Nanobody variants against a Desulfovibrio phage tail assembly chaperone-like protein

The target is a phage tail assembly chaperone-like domain-containing protein from Desulfovibrio, or possibly one domain of it. The site combines a helical surface bearing hydrophobic and acidic side chains with a proline-rich stretch of loop.

Target sequence: MSCHVLCNAAGDIEMWDAQPFPGSTLVDYEVVRGWDGKPYKAGEEPPRPVEAFFEALRASRDARLAATDKYMLADYPISEDNLALVKEYRAALRDLPEQPGAPWDGGGEVTPWPIMPEV

The binder is a 121-residue nanobody (VHH), which starts as: QVQLVESGGGLVQPGGSLRLSCAASGMYFLIYIMYWVRQPPGKGLEWVSGIAPNGHLTIYADSVEGRFTIIRDNDKKMVYLQMTSLKTEDTAVYYCAKGSSSSSEYSFDYEGQGTQVTVSS

Co-folded model of the target and the binder:
Amino acid sequence: MSCHVLCNAAGDIEMWDAQPFPGSTLVDYEVVRGWDGKPYKAGEEPPRPVEAFFEALRASRDARLAATDKYMLADYPISEDNLALVKEYRAALRDLPEQPGAPWDGGGEVTPWPIMPEV
Amino acid sequence: QVQLVESGGGLVQPGGSLRLSCAASGMYFLIYIMYWVRQPPGKGLEWVSGIAPNGHLTIYADSVEGRFTIIRDNDKKMVYLQMTSLKTEDTAVYYCAKGSSSSSEYSFDYEGQGTQVTVSS
């Protein structure tokens, strides 16, 4: 319920630790990192912009789907086995926003992207 | 056909360690998030851990965070669960599961018989 903090002149938390350190003061609250990686007094962290992160995730997912649209053309030269793999990949992309932990970082490196099969 | 074969369970004392293994075949391993789930005696399945296809993101249930580590080896099509500081409440049948391409809100399939972990004095 308490920790040691060092704040800048504006009052923003710069450092914190369970133990005292040079320049620190004891406070009666905990420090947590917000979604933006910055420290906040627990309970004052900004809300995660979940809707925006889902929008970004879905946009990035749609771009990945579109990159495989050519394989769905009736006359595209692709084996039956490879087509099945591409369909599986596309289904996984469509399901990604439904997985536990979505939307992660909104389609960045933290997002658990399916890996495109080699066809 | 998809096969997930779990192994590595056993009887251990509280505070002990075990490493579970899952061998996957019959699927394109790299498209799936892989999970460990468990079924304690007389209870339903509960989610334990997950790992992204590229292995960079791992997630854990609060009850196992800091004690369990999920690992995948994409070349060997293997998933592991390194368990340490085991507690009696970790007693369960452990299943490896893949993330489903189906449309359910919370999707994964398990195919194997599981592996029994018993933590007891």
């Amino acid at each position: 319920m308490s920790c040691h903090v060092l704040c800048n002149a504006a009052g923003d938390i710069e450092m914190w630790d369970a133990q005292p350190f040079p320049g620190s003061t004891l406070v009666d609250y905990e420090v947590v990192r917000g979604w933006d990686g910055k420290p906040y007094k627990a309970g004052e962290e900004p809300p995660r912009p979940v809707e925006a992160f889902f929008e970004a995730l879905r946009a990035s997912r749609d771009a990945r789907l579109a990159a495989t649209d050519k394989y769905m053309l009736a006359d595209y030269p692709i084996s039956e086995d490879n087509l099945a793999l591409v369909k599986e990949y596309r289904a996984a992309l469509r399901d990604l926003p439904e997985q536990p932990g979505a939307p992660w970082d909104g389609g960045g490196e933290v997002t658990p992207w399916p890996i495109m099969p080699e066809v | 056909q998809v096969q997930l074969v779990e192994s590595g369970g056993g009887l251990v004392q509280p505070g002990g360690s075990l490493r579970l293994s899952c061998a996957a075949s019959g699927m394109y391993f790299l498209i799936y998030i892989m999970y460990w789930v468990r079924q304690p005696p007389g209870k339903g399945l509960e989610w334990v851990s997950g790992i992204a296809p590229n292995g960079h993101l791992t997630i854990y249930a609060d009850s196992v965070e800091g004690r369990f580590t999920i690992i995948r080896d994409n070349d060997k099509k293997m998933v592991y669960l390194q368990m340490t500081s085991l507690k009696t409440e970790d007693t369960a049948v452990y299943y490896c599961a893949k993330g489903s391409s189906s449309s359910s809100e919370y999707s994964f399939d398990y195919e194997g018989q599981g592996t029994q972990v018993t933590v007891s004095s």

Numbering runs sequentially along each chain and follows no antibody scheme. All structures and binding effects here are computed rather than measured, and they may be mistaken.

In the starting model, binder Y28, I31 and Y32 meet the helical surface around target L85, E88 and Y89. Binder L30 pairs its backbone with target I115, while binder I33, A52, P53 and L57 gather around target P112. Each mutant is built on, and compared with, the best design so far, which I call the template.

1. L30Y with Y106N is predicted to bind more weakly than the template. Binder L30 lies against target I115 as well as hydrogen bonding to its backbone, and binder Y106 rests on target P100. The mutant cannot be placed reliably, so either swap could be responsible.

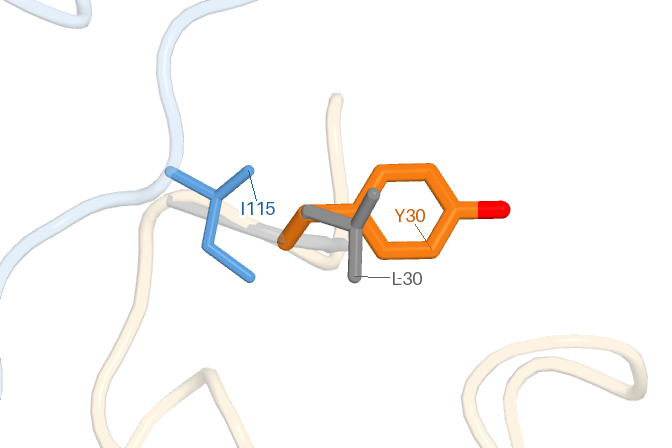
L30Y laid onto the template's pose near target I115, with the old side chain gray, the new one orange and the target's residues blue. The close-ups each come from a single predicted structure, whose polar contacts are dashed; the text goes by what most predictions agree on, which may be fewer bonds.

2. Modelling Y28I with I31L against the target places the pair below the template. Binder Y28 contacts target L85 and P117, and binder I31 sits against target E88 and Y89. Both replacements are hydrophobic, which suggests that shape matters at one or both positions, but there is no dependable model of the new contacts.

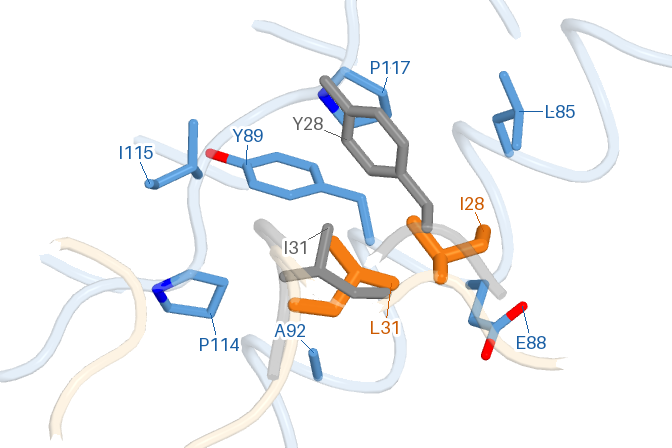
Y28I and I31L, shown with target L85, E88, Y89 and P117.

3. The predicted affinity conferred by A52S with E105D trails that of the template. Binder A52 meets the ring of target P112, whereas binder E105 has no consistent partner. A hydroxyl may be unwelcome beside that nonpolar ring, though the mutant's placement is uncertain and E105D could act indirectly.

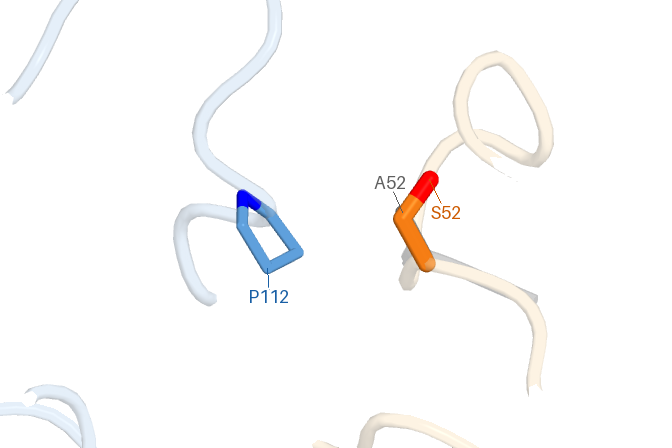
A52S beside target P112.

4. Y106S, on its own, is expected to weaken affinity for the target. Aromatic rings stack well on prolines, and serine offers little to replace the contact between binder Y106 and target P100. That is only an inference, since the mutant has no well-defined position on the target.

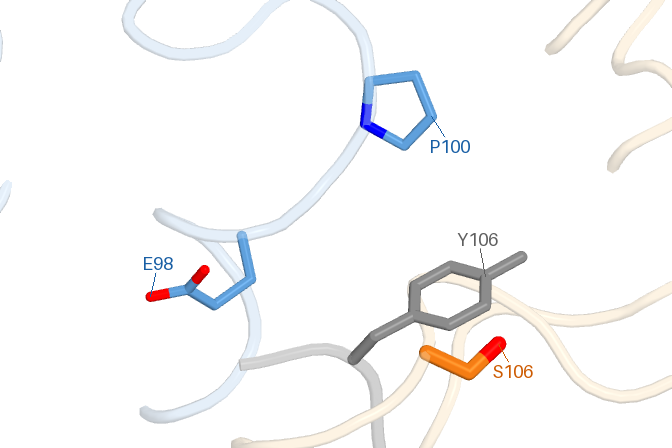
Y106S with target E98 and P100.

5. If Y28N is made, the template is predicted to remain the better binder. The binder's tyrosine reaches both target L85 in the helix and P117 in the loop. Asparagine is probably too short and polar to bridge them, although its own contacts cannot be assigned.

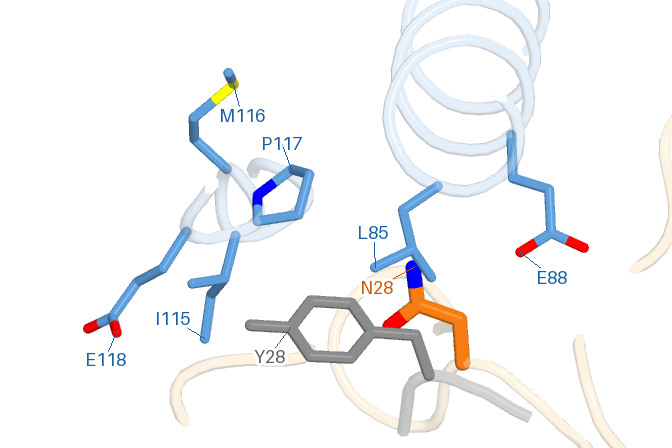
Y28N with nearby target residues, including L85, E88, I115 and P117.

6. N54K with Y106V comes out about equivalent to the template in predicted binding, and is not carried forward. Binder N54 only grazes target I115, and the mutant's geometry is unresolved. Valine might preserve some of the nonpolar contact that binder Y106 makes with target P100, or the lysine might offset its loss.

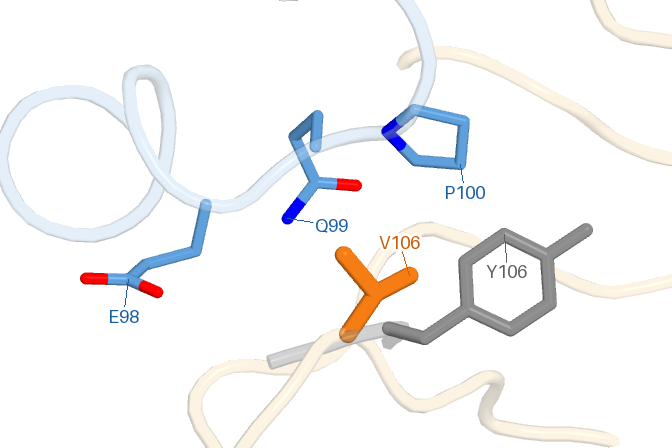
Y106V with target E98, Q99 and P100.

7. The calculation places S102H with Y106R below the template. Binder S102 hydrogen bonds to target D95 through its backbone, which histidine could also do if its bulk were accommodated. Arginine, meanwhile, removes the binder's aromatic ring from target P100. Without a trustworthy arrangement for the mutant, the cause stays open.

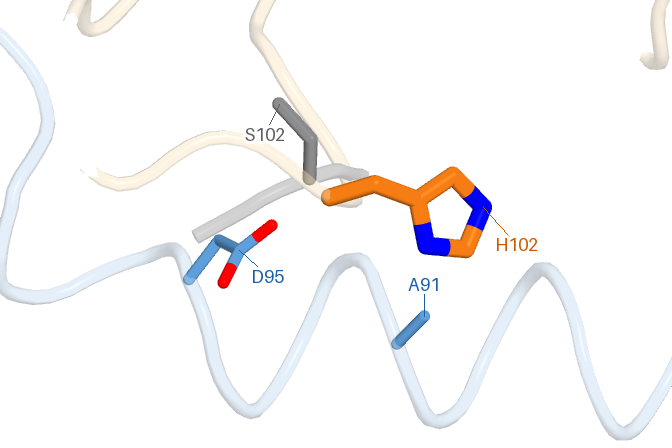
S102H with target A91 and D95.

8. The predicted affinity conferred by S107G exceeds that of the template. Binder S107 merely brushes target Q99, but G107 makes a backbone hydrogen bond to it, and binder I31 gains a contact with target A92. Glycine allows backbone angles that other residues resist, so it plausibly lets the binder loop turn toward the glutamine. This mutant becomes the template.

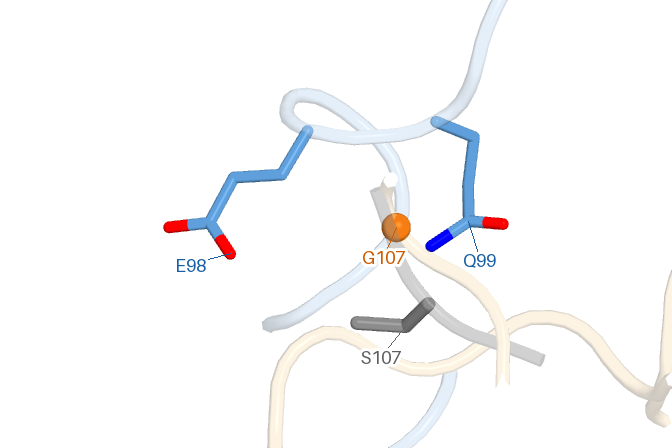
S107G with target E98 and Q99.

9. Y32K with Y35N lowers the computed affinity. Binder Y32 lies along target E88 and hydrogen bonds to it, while binder Y35 bonds to target Q99 and contacts P100. Lysine could in principle pair with the glutamate, but no reliable model shows it doing so. With two rings removed at once, I cannot blame either swap alone.

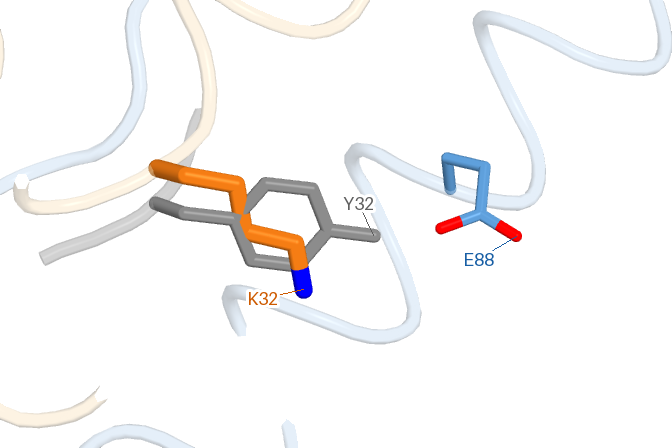
Y32K beside target E88.

10. If A52I and S101N go in together, the template is expected to be by far the better binder. Binder A52 already sits against target P112, so a branched isoleucine may crowd the proline. Binder S101 has only marginal contact with target D95, but its swap could contribute too, and the mutant's placement is too uncertain to tell.

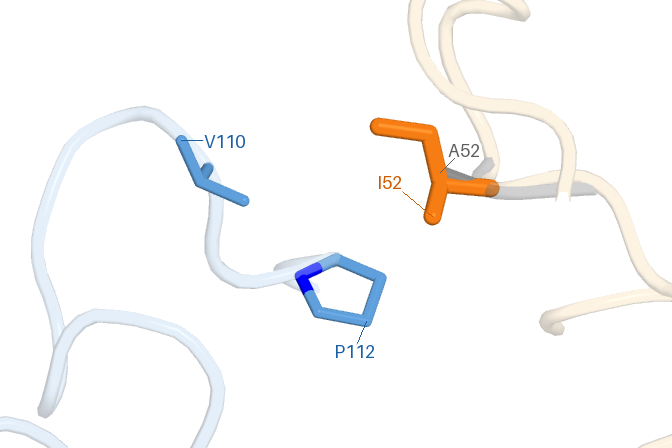
A52I laid onto the template's pose, with target V110 and P112.

11. M27R with N54D is predicted to bind more strongly than the template. Binder M27 hardly reaches target E88, whereas R27 hydrogen bonds to target N82 and lies against L85. Binder residue 54 skims target I115 both before and after. Elsewhere, binder H56 gains hydrogen bonds to the backbone of target E109 and V110, and binder Y28 exchanges target P117 for E88. Binder L30 loses its backbone bond to target I115, and binder I31 loses target A92. The benefit may lie in this wider rearrangement, and both swaps enter the template.

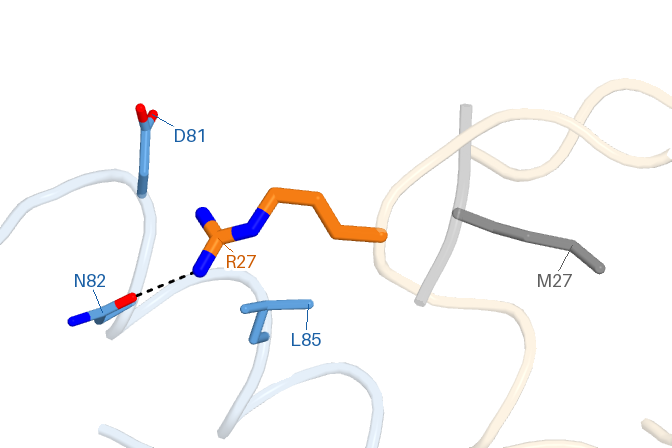
M27R with target D81, N82 and L85, the old binder laid onto the new pose.

12. Modelling puts I31A far below the template. Binder I31 rests against target E88 and Y89, and alanine removes most of that side chain. This particular template may depend on the contact to stay seated, though the mutant gives no settled structure to confirm it.

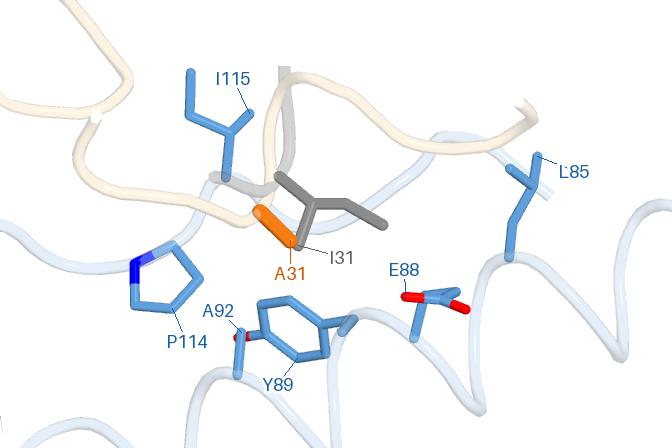
I31A with surrounding target residues, including E88, Y89, A92 and I115.

13. The modelled affinity conferred by R27L with Y35N exceeds that of the template. The local contacts do not explain it: binder residue 27 gives up target N82 and L85, and binder residue 35 loses its bond to target Q99 and now scarcely reaches P100. However, binder L30 recovers its backbone bond with target I115, and binder Y28 returns from target E88 to P117. Better seating on the target loop may outweigh the losses. The pair is carried forward, with neither swap credited separately.

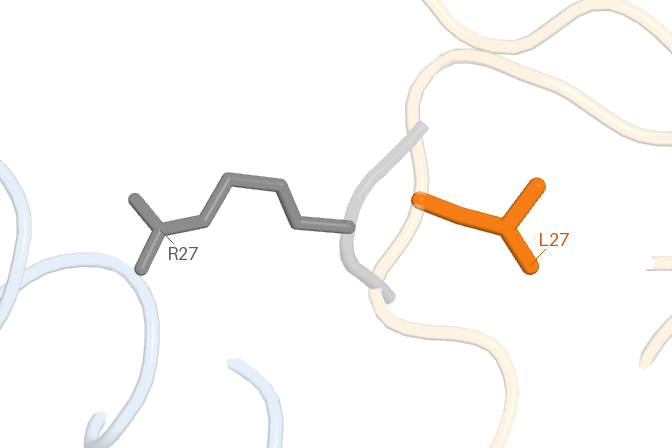
R27L, with the old binder laid onto the new pose and no target residue close enough to draw.

14. H56R with G99L sharply weakens predicted affinity. Binder H56 contacts target V110 and hydrogen bonds to the backbone of E109 and V110, while R56 only brushes E109 despite their opposite charges. Binder L99 does settle against target D95 and Q99, where glycine made little contact, and binder I33 gains target W104. The lost hydrogen bonds may matter more, or leucine may strain the binder's backbone.

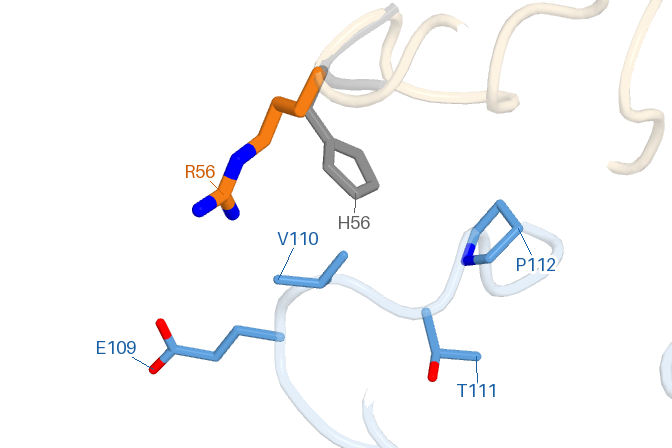
H56R with target E109, V110, T111 and P112.

15. If Y28F and L57W are introduced, the template remains much the better binder in the prediction. Binder F28 keeps target P117 but loses L85. Binder W57 keeps target P112 but trades V110 for W104, and binder I59 comes away from target P100. The large indole may displace its neighbours, though the missing tyrosine hydroxyl could also count.

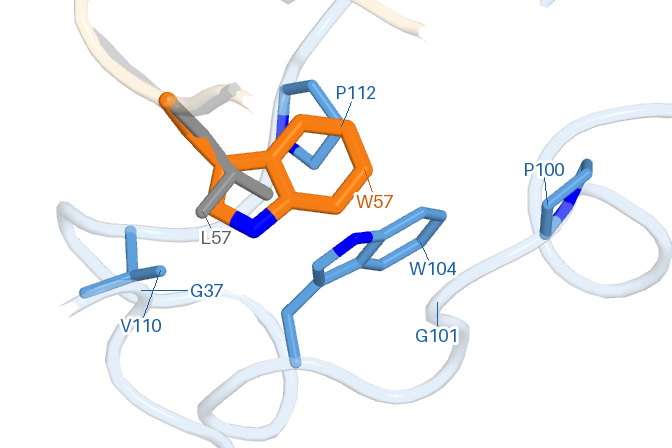
L57W with target P100, W104, V110 and P112, the old binder laid onto the new pose.

16. Y28D is computed to bind far more weakly than the template. It replaces the binder ring that spans target L85 and P117 with a short carboxylate, near the target's acidic E88 and E118. Lost nonpolar contact and charge repulsion are both plausible, but the aspartate cannot be located with any confidence.

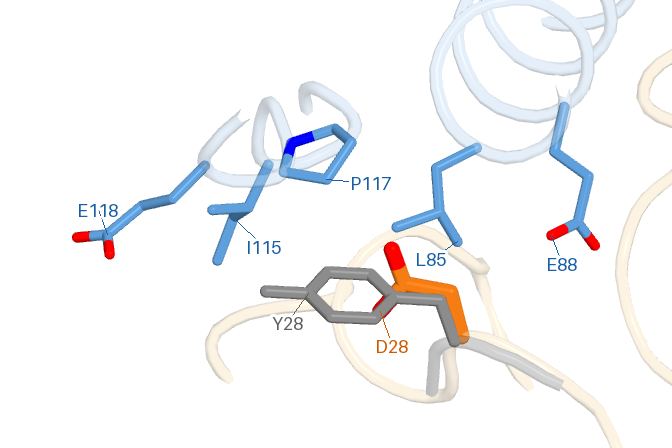
Y28D laid onto the template's pose, with target L85, E88, P117 and E118.

17. Modelling I31A on the present background places it above the template, and it is kept. Binder I31 presses on target E88 and Y89, whereas A31 only skims them, along with A92, P114 and I115. The gains appear at binder Y28, which now lies against target E88, bonds to it through its own backbone, and hydrogen bonds to the backbone of target I115. The smaller residue seemingly lets the tyrosine settle closer. The same swap fares far worse in mutant 12, whose background differs only at binder positions 27 and 35, so its effect depends on context.

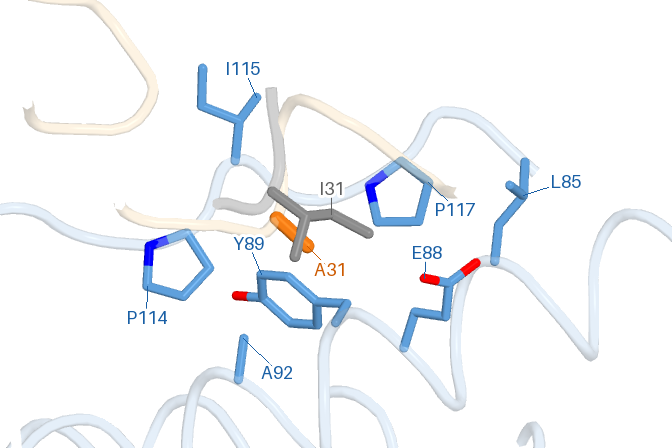
I31A with surrounding target residues, including E88, Y89, I115 and P117.

18. The predicted affinity conferred by Y32H with P53T trails that of the template by a wide margin. Binder Y32 hydrogen bonds to target E88 and contacts both E88 and A92, while binder P53 fits against target P112, W113 and I115. Histidine has a shorter reach and threonine lacks proline's rigid ring, so either half of the site could suffer. The new contacts remain undetermined.

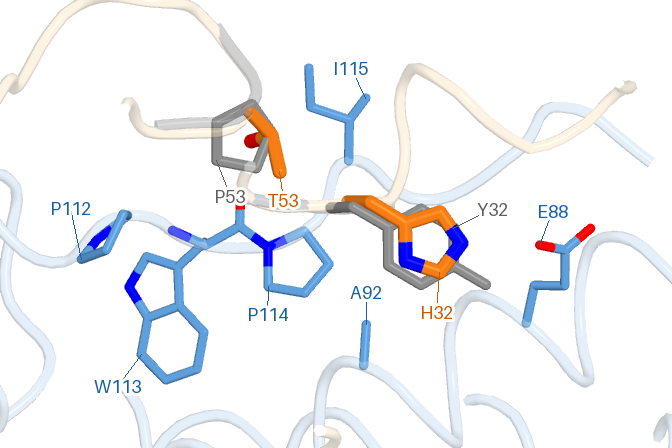
Y32H and P53T laid onto the template's pose, with target E88, A92, P112, W113 and I115.

The best design overall is mutant 17, which carries M27L, I31A, Y35N, N54D and S107G relative to the start. It is predicted to bind far better than the starting design, and its interface is modelled with confidence.

Final sequence: QVQLVESGGGLVQPGGSLRLSCAASGLYFLAYIMNWVRQPPGKGLEWVSGIAPDGHLTIYADSVEGRFTIIRDNDKKMVYLQMTSLKTEDTAVYYCAKGSSSSSEYGFDYEGQGTQVTVSS

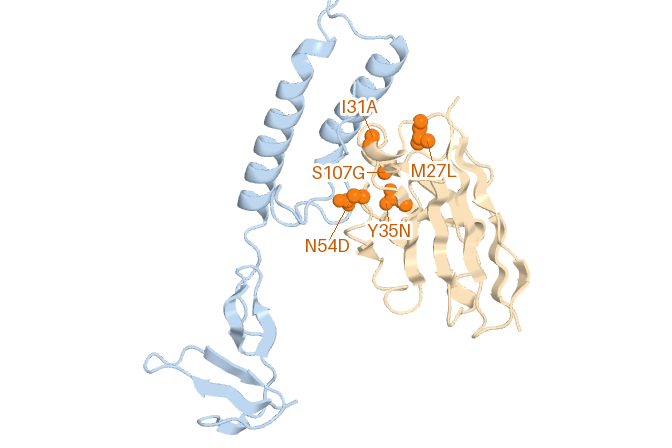
The whole final complex, with the target pale blue, the binder pale orange and the side chains that differ from the start as orange spheres.

On the helical side of the site, the predictions favor tyrosines at binder positions 28 and 32, each combining a broad ring with hydrogen bonding. Y28 bridges target L85 and E88 to I115 and P117, and Y32 holds target E88 and A92. Between them, binder L30 supplies nonpolar contact and backbone pairing with target I115. Alanine is preferred at binder position 31, but only in the background containing L27 and N35.

Along the target loop, the models favor compact nonpolar side chains around P112, supplied by binder I33, A52, P53 and L57. Binder W47, I59 and F108 give target P100 a hydrophobic surface to rest on. The main polar contacts here run from binder H56 to the backbone of target E109 and V110, and from binder S101 to target D95 in the helical part. Glycine is favored at binder position 107.

The predictions argue against short polar or acidic residues at binder position 28. Less certainly, because those swaps come in pairs, they also discourage added bulk at 52, 57 and 99, and replacing Y32, P53 or H56. Above all, they favor swaps that suit the seating of the whole binder, even when the changed side chain itself touches less of the target.